User: The target is a DNA-binding HxlR family transcriptional regulator from Methanococcus maripaludis.

Target sequence: MILKILSKKHVKEILKTIESHKSIYYGQLKKETGLNSGNLSKLLNELLDFGFITKEEVPTDTKIINVYYDLTEKGKEALKVYEIIDRLS

Starting nanobody: QVQLQESGGGLVQAGGSLRLSCAASGYTDNIDIMAWYRQAPGKEREFVAAIYFDGSINYADSVKGRFTISRDNAKNTVYLQMNSLKPEDTAVYYCAAIDFLEYPNKTYWGQGTQVTVSS

Computed backbone of the complex, before any changes:
């Protein structure tokens, strides 16, 4: 189950992008990965469900909520899996 | 590059129901939020409901429990089911589409549809 999600297209890129920005704004994550809202949101929901990332919701004056993502400790460990894979390749 | 067209407004008696629709066209792949706002005569435009890219939903307190926002991704359409309508709900209802690629967000507005609730 864990290897299945970590092998999905774009997941490595998403996790590395979140790591590099520390509490990244959703719009910035979308810009840097180039993913459309549907594809990105689906993958982010899976990563949330597995506990690799956290979500912070920040209200605005227009009542629209801005969303930020950060890695959990489990998410940081997931990045080490990619390092091991790179060494074995 | 996003165009929004609202429909479903009209006149209804207090306690009645209406369903608003908002069809999005153009470059919709970047739309992160579909939302409804309303503006009564002489008042500022106020938030009603929003549905987010992750499926989460937020309502204004004044409509919670009475209004339901929903989305049909296949049709690029968002709906606002309005139940138990009150005269205070009388307003022009605007659809909004919000793109998070920029900060502050890019918002596209529809033309609005009139909802009138008679007592």

Advisor: All structures and outcomes discussed here are computed predictions, not measurements.

User: Numbering each chain sequentially, the first variant is Y52V/Y103V, in CDR2 and CDR3. The starting design, our parent, has no reliable pose, so the tyrosines' contacts are unknown. I need a binder at least as good. Does this clear that bar?

Advisor: No, it is predicted to fall short. It cannot be placed reliably either, so contacts don't explain the loss.

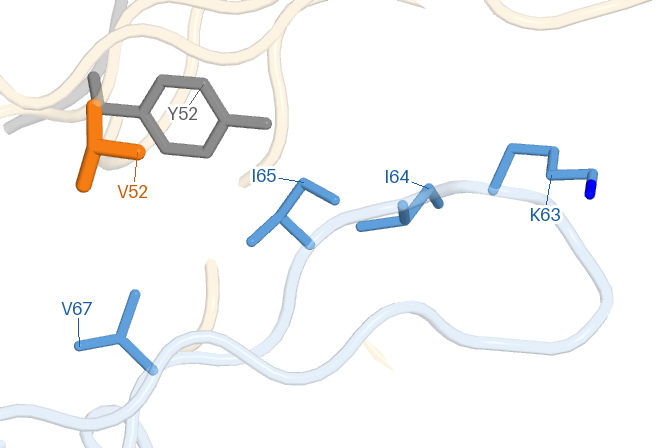
Y52V near target Lys63, Ile64, Ile65 and Val67, with the old side chain gray, the new one orange and target residues blue. These views use one predicted model apiece and draw its polar contacts as dashes; the text counts only contacts that most of the models share.

User: Does binding survive D54F/L101G intact? These CDR2 and CDR3 residues also lack known partners.

Advisor: Yes, predicted binding is about the same, and the parent stays. Phe54 rests on target Val67, while Gly101 grazes target Gly27 and Lys30, with no evident net benefit.

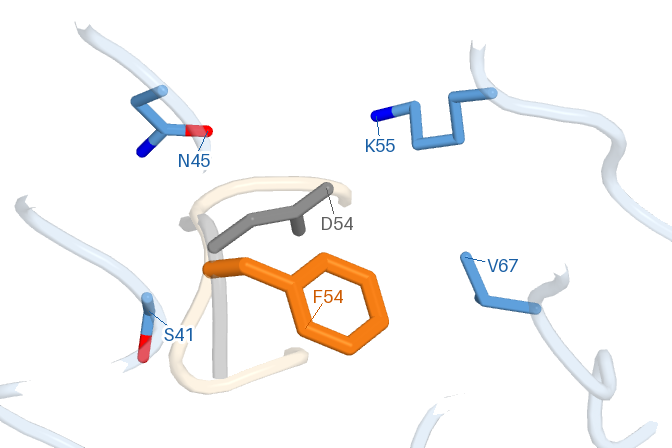
D54F beside target Ser41, Asn45, Lys55 and Val67.

User: Estimate whether L101Y, replacing that same leucine, improves, impairs or maintains binding.

Advisor: It likely maintains predicted binding and is not carried forward. Tyr101 lies against target Lys30 and Lys31. With both glycine and tyrosine tolerated, size seems to matter little here.

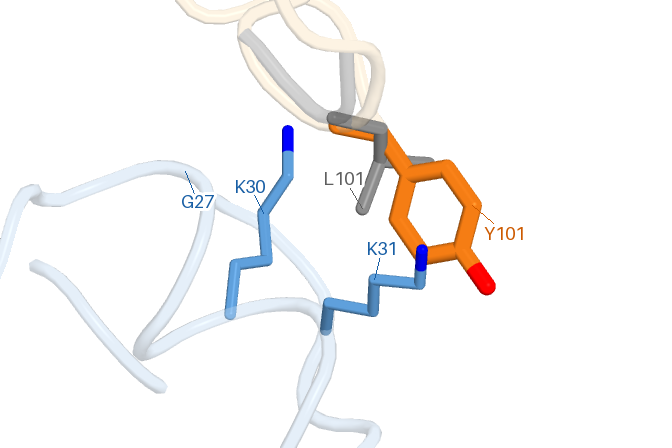
L101Y beside target Gly27, Lys30 and Lys31.

User: If Y52T were made, with Tyr52's contacts still unknown, would the nanobody lose grip?

Advisor: Yes, its modelled grip would loosen. No dependable pose shows why, though both variants that shrink Tyr52 fare worse, suggesting its ring is useful.

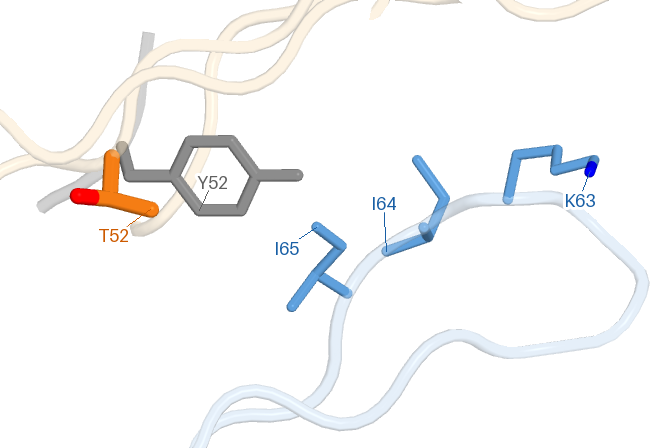
Y52T near target Lys63, Ile64 and Ile65.

User: F53I/N105E changes CDR2 and CDR3 residues whose contacts are likewise unresolved. Is it at least as good as the parent?

Advisor: Yes, it is predicted to surpass the parent, and replaces it. Ile53 packs against Ser37, Gly38 and Ser41 on a target helix, while Glu105 brushes target Asn66. Isoleucine may fit that helix better than a ring, but this variant cannot separate the substitutions.

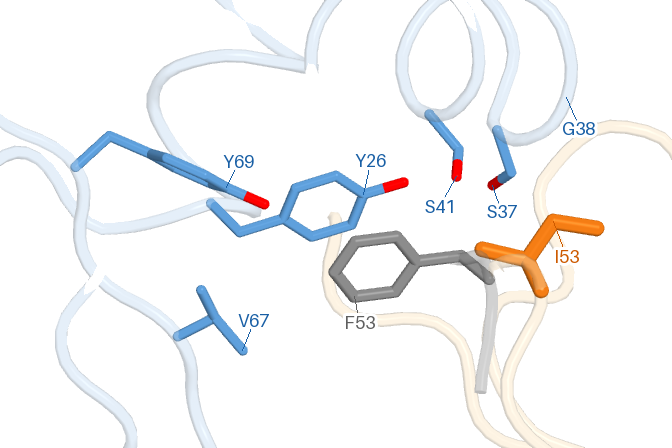
F53I among target residues including Ser37, Gly38 and Ser41.

User: Ile33 in CDR1 sits against target Ile64. Does binding survive I33V intact?

Advisor: Yes, and predicted binding improves greatly, making this the parent. Val33 touches the same strand residue. Removing one carbon may relieve crowding, although the contacts alone don't explain so large a gain.

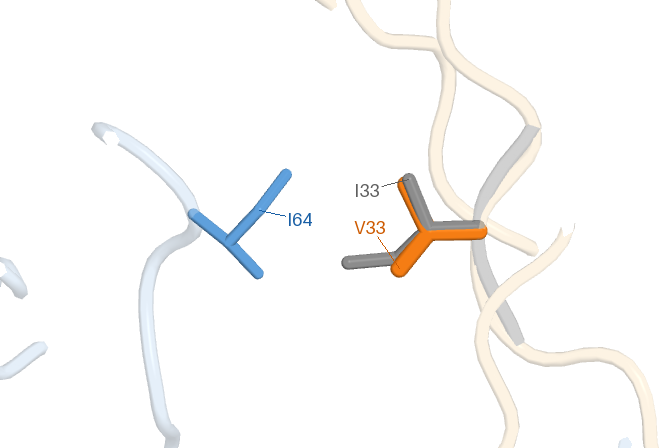
I33V beside target Ile64.

User: Asp32 in CDR1 hydrogen-bonds to target Tyr26 and Ser37, leans on that tyrosine and forms a salt bridge with target Lys30. What is your estimate for D32Q?

Advisor: It is expected to impair binding severely, and the pose becomes uncertain. Glutamine is neutral and longer, so it probably sacrifices both the salt bridge and the hydrogen-bond geometry.

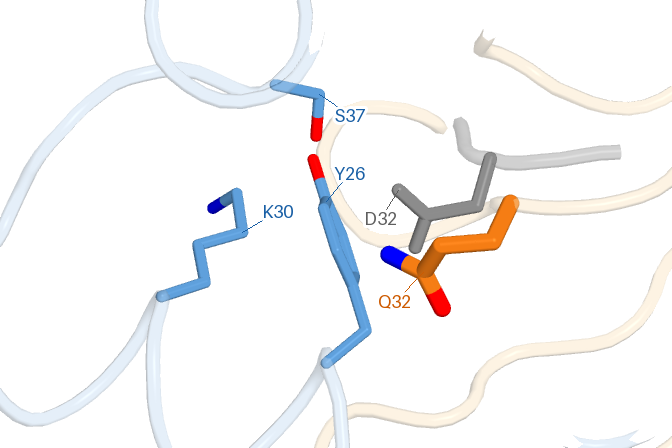
D32Q near target Tyr26, Lys30 and Ser37.

User: Asn30 in CDR1 hydrogen-bonds through its backbone to target Lys30 and Ser37. Binder Tyr52 packs against target Ile65 and hydrogen-bonds to its backbone. Would N30Y/Y52I lose grip?

Advisor: Yes, its predicted grip would loosen sharply, leaving no trustworthy pose. Isoleucine lacks tyrosine's hydrogen-bonding hydroxyl, which fits the earlier losses at position 52, but the bulky Tyr30 could also contribute.

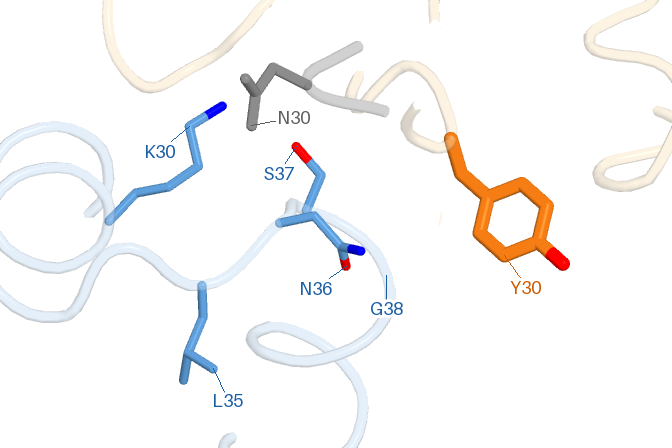
N30Y, laid onto the parent's pose, near target Lys30, Asn36 and Ser37.

User: Asn58 in CDR2 hydrogen-bonds to the backbone of target Lys63. Does N58L meet the parent's standard?

Advisor: No, it falls short in the predictions. Leu58 settles against target Ile65, but that nonpolar contact apparently cannot repay the lost hydrogen bond.

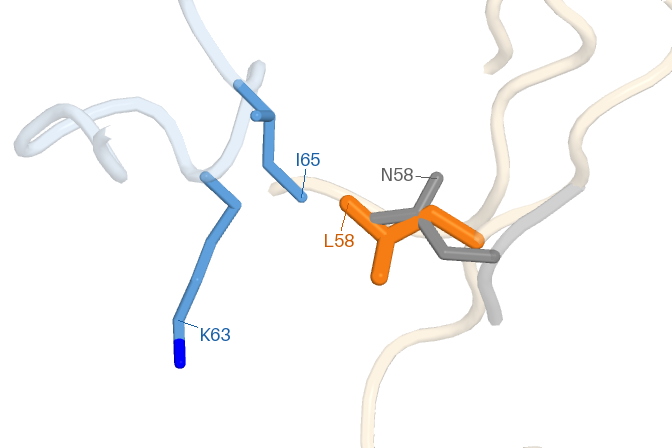
N58L beside target Lys63 and Ile65.

User: Binder Ile53 covers target Ser37, Gly38 and Ser41, and binder Tyr103 rests on target Tyr25. Does binding survive I53S/Y103W intact?

Advisor: No, computed binding weakens greatly. Ser53 hydrogen-bonds to target Ser41, and Trp103 meets target Tyr25 and Asn66. A polar bond may be a poor exchange for isoleucine's packing, though the larger tryptophan could share the blame.

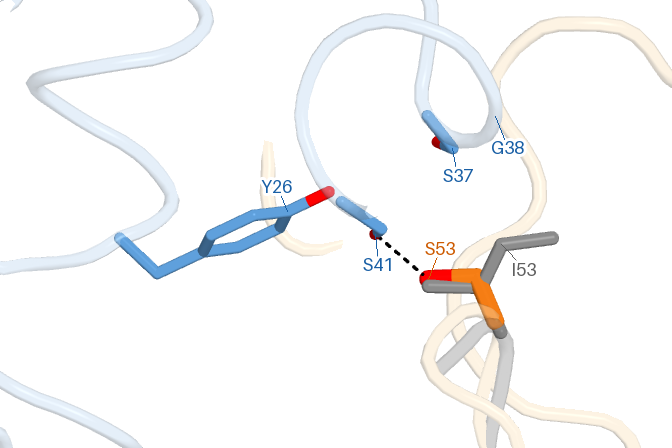
I53S near target Tyr26, Ser37, Gly38 and Ser41.

User: Estimate the effect of I53F/D99E. Binder Ile53 sits on that same helix, and Asp99 in CDR3 forms a salt bridge with target Lys30.

Advisor: The prediction is a large impairment. Phe53 reaches target Ser37 and Gly38 but not Ser41, Glu99 finds no stable partner, and binder Leu101 leaves target Lys31. Keeping the charge seems insufficient to keep the salt bridge, but either substitution could drive the loss.

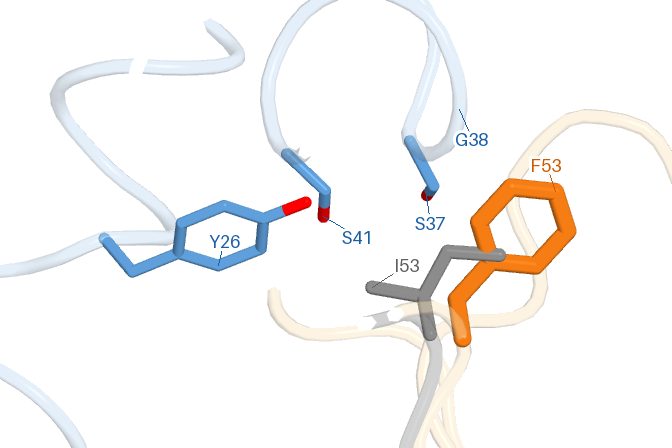
I53F beside target Tyr26, Ser37, Gly38 and Ser41.

User: In CDR3, Pro104 has no lasting target contact and Glu105 only skims target Thr62 and Asn66. Does P104G/E105D at least match the parent?

Advisor: Yes, it is predicted to do better, and becomes the parent. Gly104 grazes target Tyr25, and Asp105 holds nothing steadily. Nearby, binder Phe100 gains a backbone hydrogen bond to target Lys30, and binder Glu102 packs against target Gln28 and Lys31, while binder Leu101 releases both lysines. The pair may let the loop settle more favorably, perhaps through glycine's flexibility, though neither substitution is isolated.

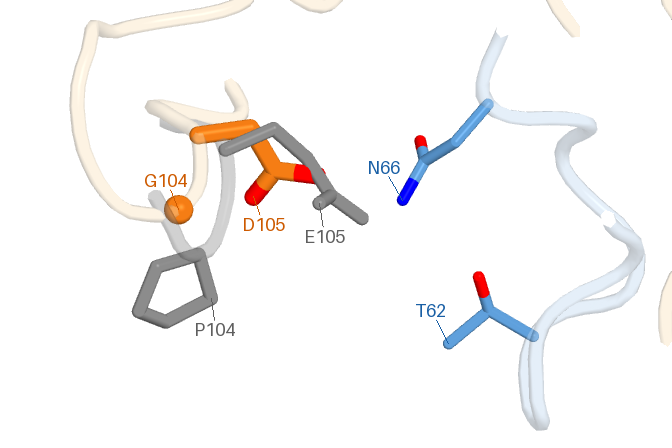
P104G/E105D with target Thr62 and Asn66.

User: Ala50 in CDR2 lightly touches target Ile64, and binder Ile53 retains its helix contacts. Would A50Y/I53F lose grip?

Advisor: Yes, its modelled grip would be far looser. Tyr50 presses on target Lys63, Ile64 and Ile65, hydrogen-bonding to the last one's backbone, while Phe53 keeps only target Gly38. Binder Val33 loses target Ile64, and binder Tyr37 and Asn58 lose their bonds to the target backbone. The added bulk plausibly pushes these neighbors away.

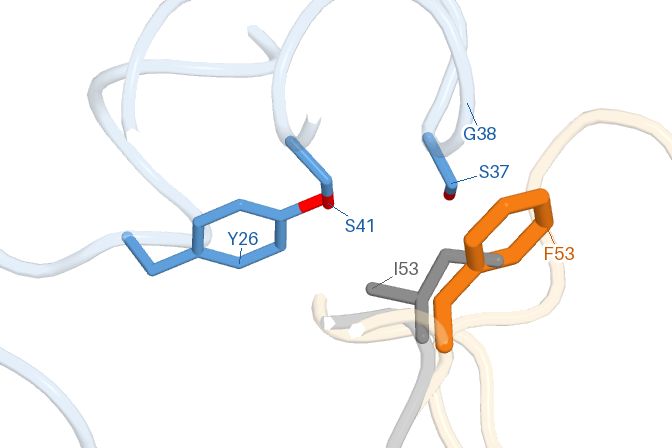
I53F with target Tyr26, Ser37, Gly38 and Ser41.

User: Binder Val33 packs against target Ile64, and binder Gly104 just reaches target Tyr25. Does binding survive V33F/G104L?

Advisor: No, it is predicted to weaken drastically, with no reliable pose. Phenylalanine may overcrowd a site where valine already beats isoleucine, and leucine may restrict CDR3.

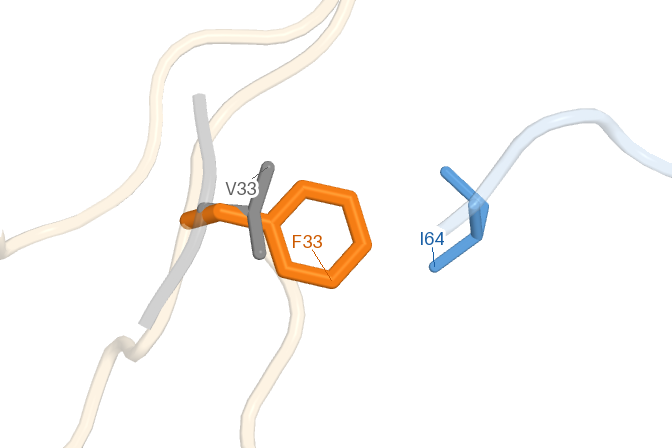
V33F beside target Ile64.

User: Estimate the effect of I53F alone, where the isoleucine contacts target Ser37, Gly38 and Ser41.

Advisor: It is expected to impair binding greatly. Phe53 keeps target Ser37 and Gly38 but loses Ser41, and new backbone hydrogen bonds from binder Asp29 and Ile31 to target Ser37 don't compensate. The ring probably fits this helix poorly, which could account for much of the loss in the paired variants containing it.

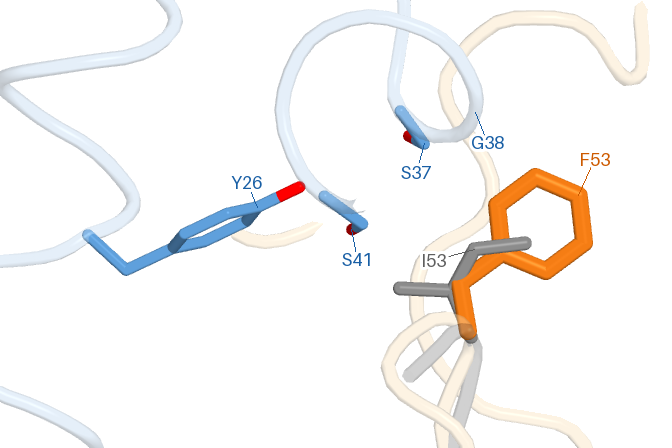
I53F near target Tyr26, Ser37, Gly38 and Ser41.

User: Binder Asn30 still bonds through its backbone to target Lys30 and Ser37, and binder Tyr52 holds target Ile65. Would N30L/Y52W lose grip?

Advisor: Yes, its predicted grip would loosen greatly. Leu30 keeps only the bond to target Ser37. Trp52 touches target Tyr26, Ile65 and Val67 but lacks tyrosine's bond to the backbone. Binder Asp29 shifts its bonding to target Ser37 and meets target Asn36, while binder Ile53 loses target Gly38. Broader packing apparently cannot replace well-placed hydrogen bonds, though each substitution's share is unknown.

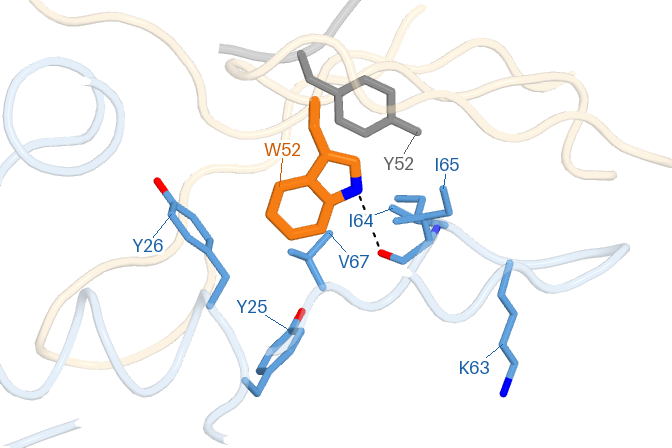
Y52W among target residues including Tyr26, Ile65 and Val67.

User: Which design is best overall, and what does this target want?

Advisor: The best carries I33V/F53I/P104G/N105D and is predicted to bind far better than the start, with a confidently modelled interface.

Its sequence: QVQLQESGGGLVQAGGSLRLSCAASGYTDNIDVMAWYRQAPGKEREFVAAIYIDGSINYADSVKGRFTISRDNAKNTVYLQMNSLKPEDTAVYYCAAIDFLEYGDKTYWGQGTQVTVSS

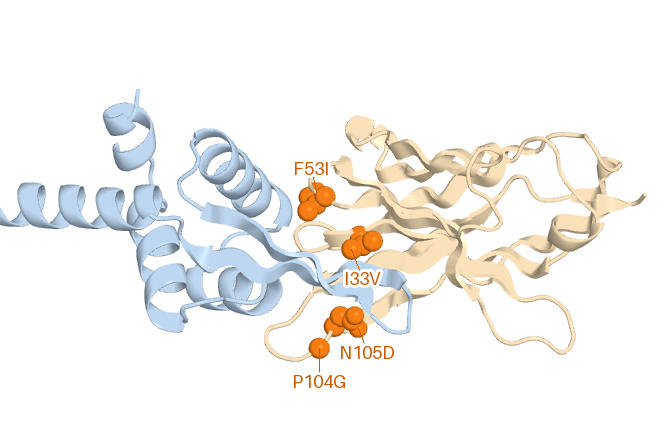
The final complex, with the target pale blue, the binder pale orange and side chains differing from the start as orange spheres.

The predictions favor compact, branched hydrophobic side chains at two binder positions: Val33 against target Ile64, and Ile53 across target Ser37, Gly38 and Ser41. Binder Phe47, Ile98 and Phe100 also surround target Ile64, with Phe100 reaching target Tyr25 and Tyr26.

They also favor short acidic side chains facing lysines: binder Asp32 and Asp99 pair with target Lys30. Binder Asp54 pairs with target Lys55, although it seemed replaceable in the starting design. Hydrogen-bond donors suit the target backbone, where binder Tyr37, Asn58 and Tyr52 engage target Thr62, Lys63 and Ile65, respectively. In CDR3, Gly104 with Asp105 is preferred despite little direct contact.

The predictions argue against phenylalanine at binder position 53, glutamine at 32, leucine at 58 and replacing Tyr52. Bulky rings at 33 and 50 and a longer acid at 99 also look unfavorable, though that evidence comes from paired substitutions.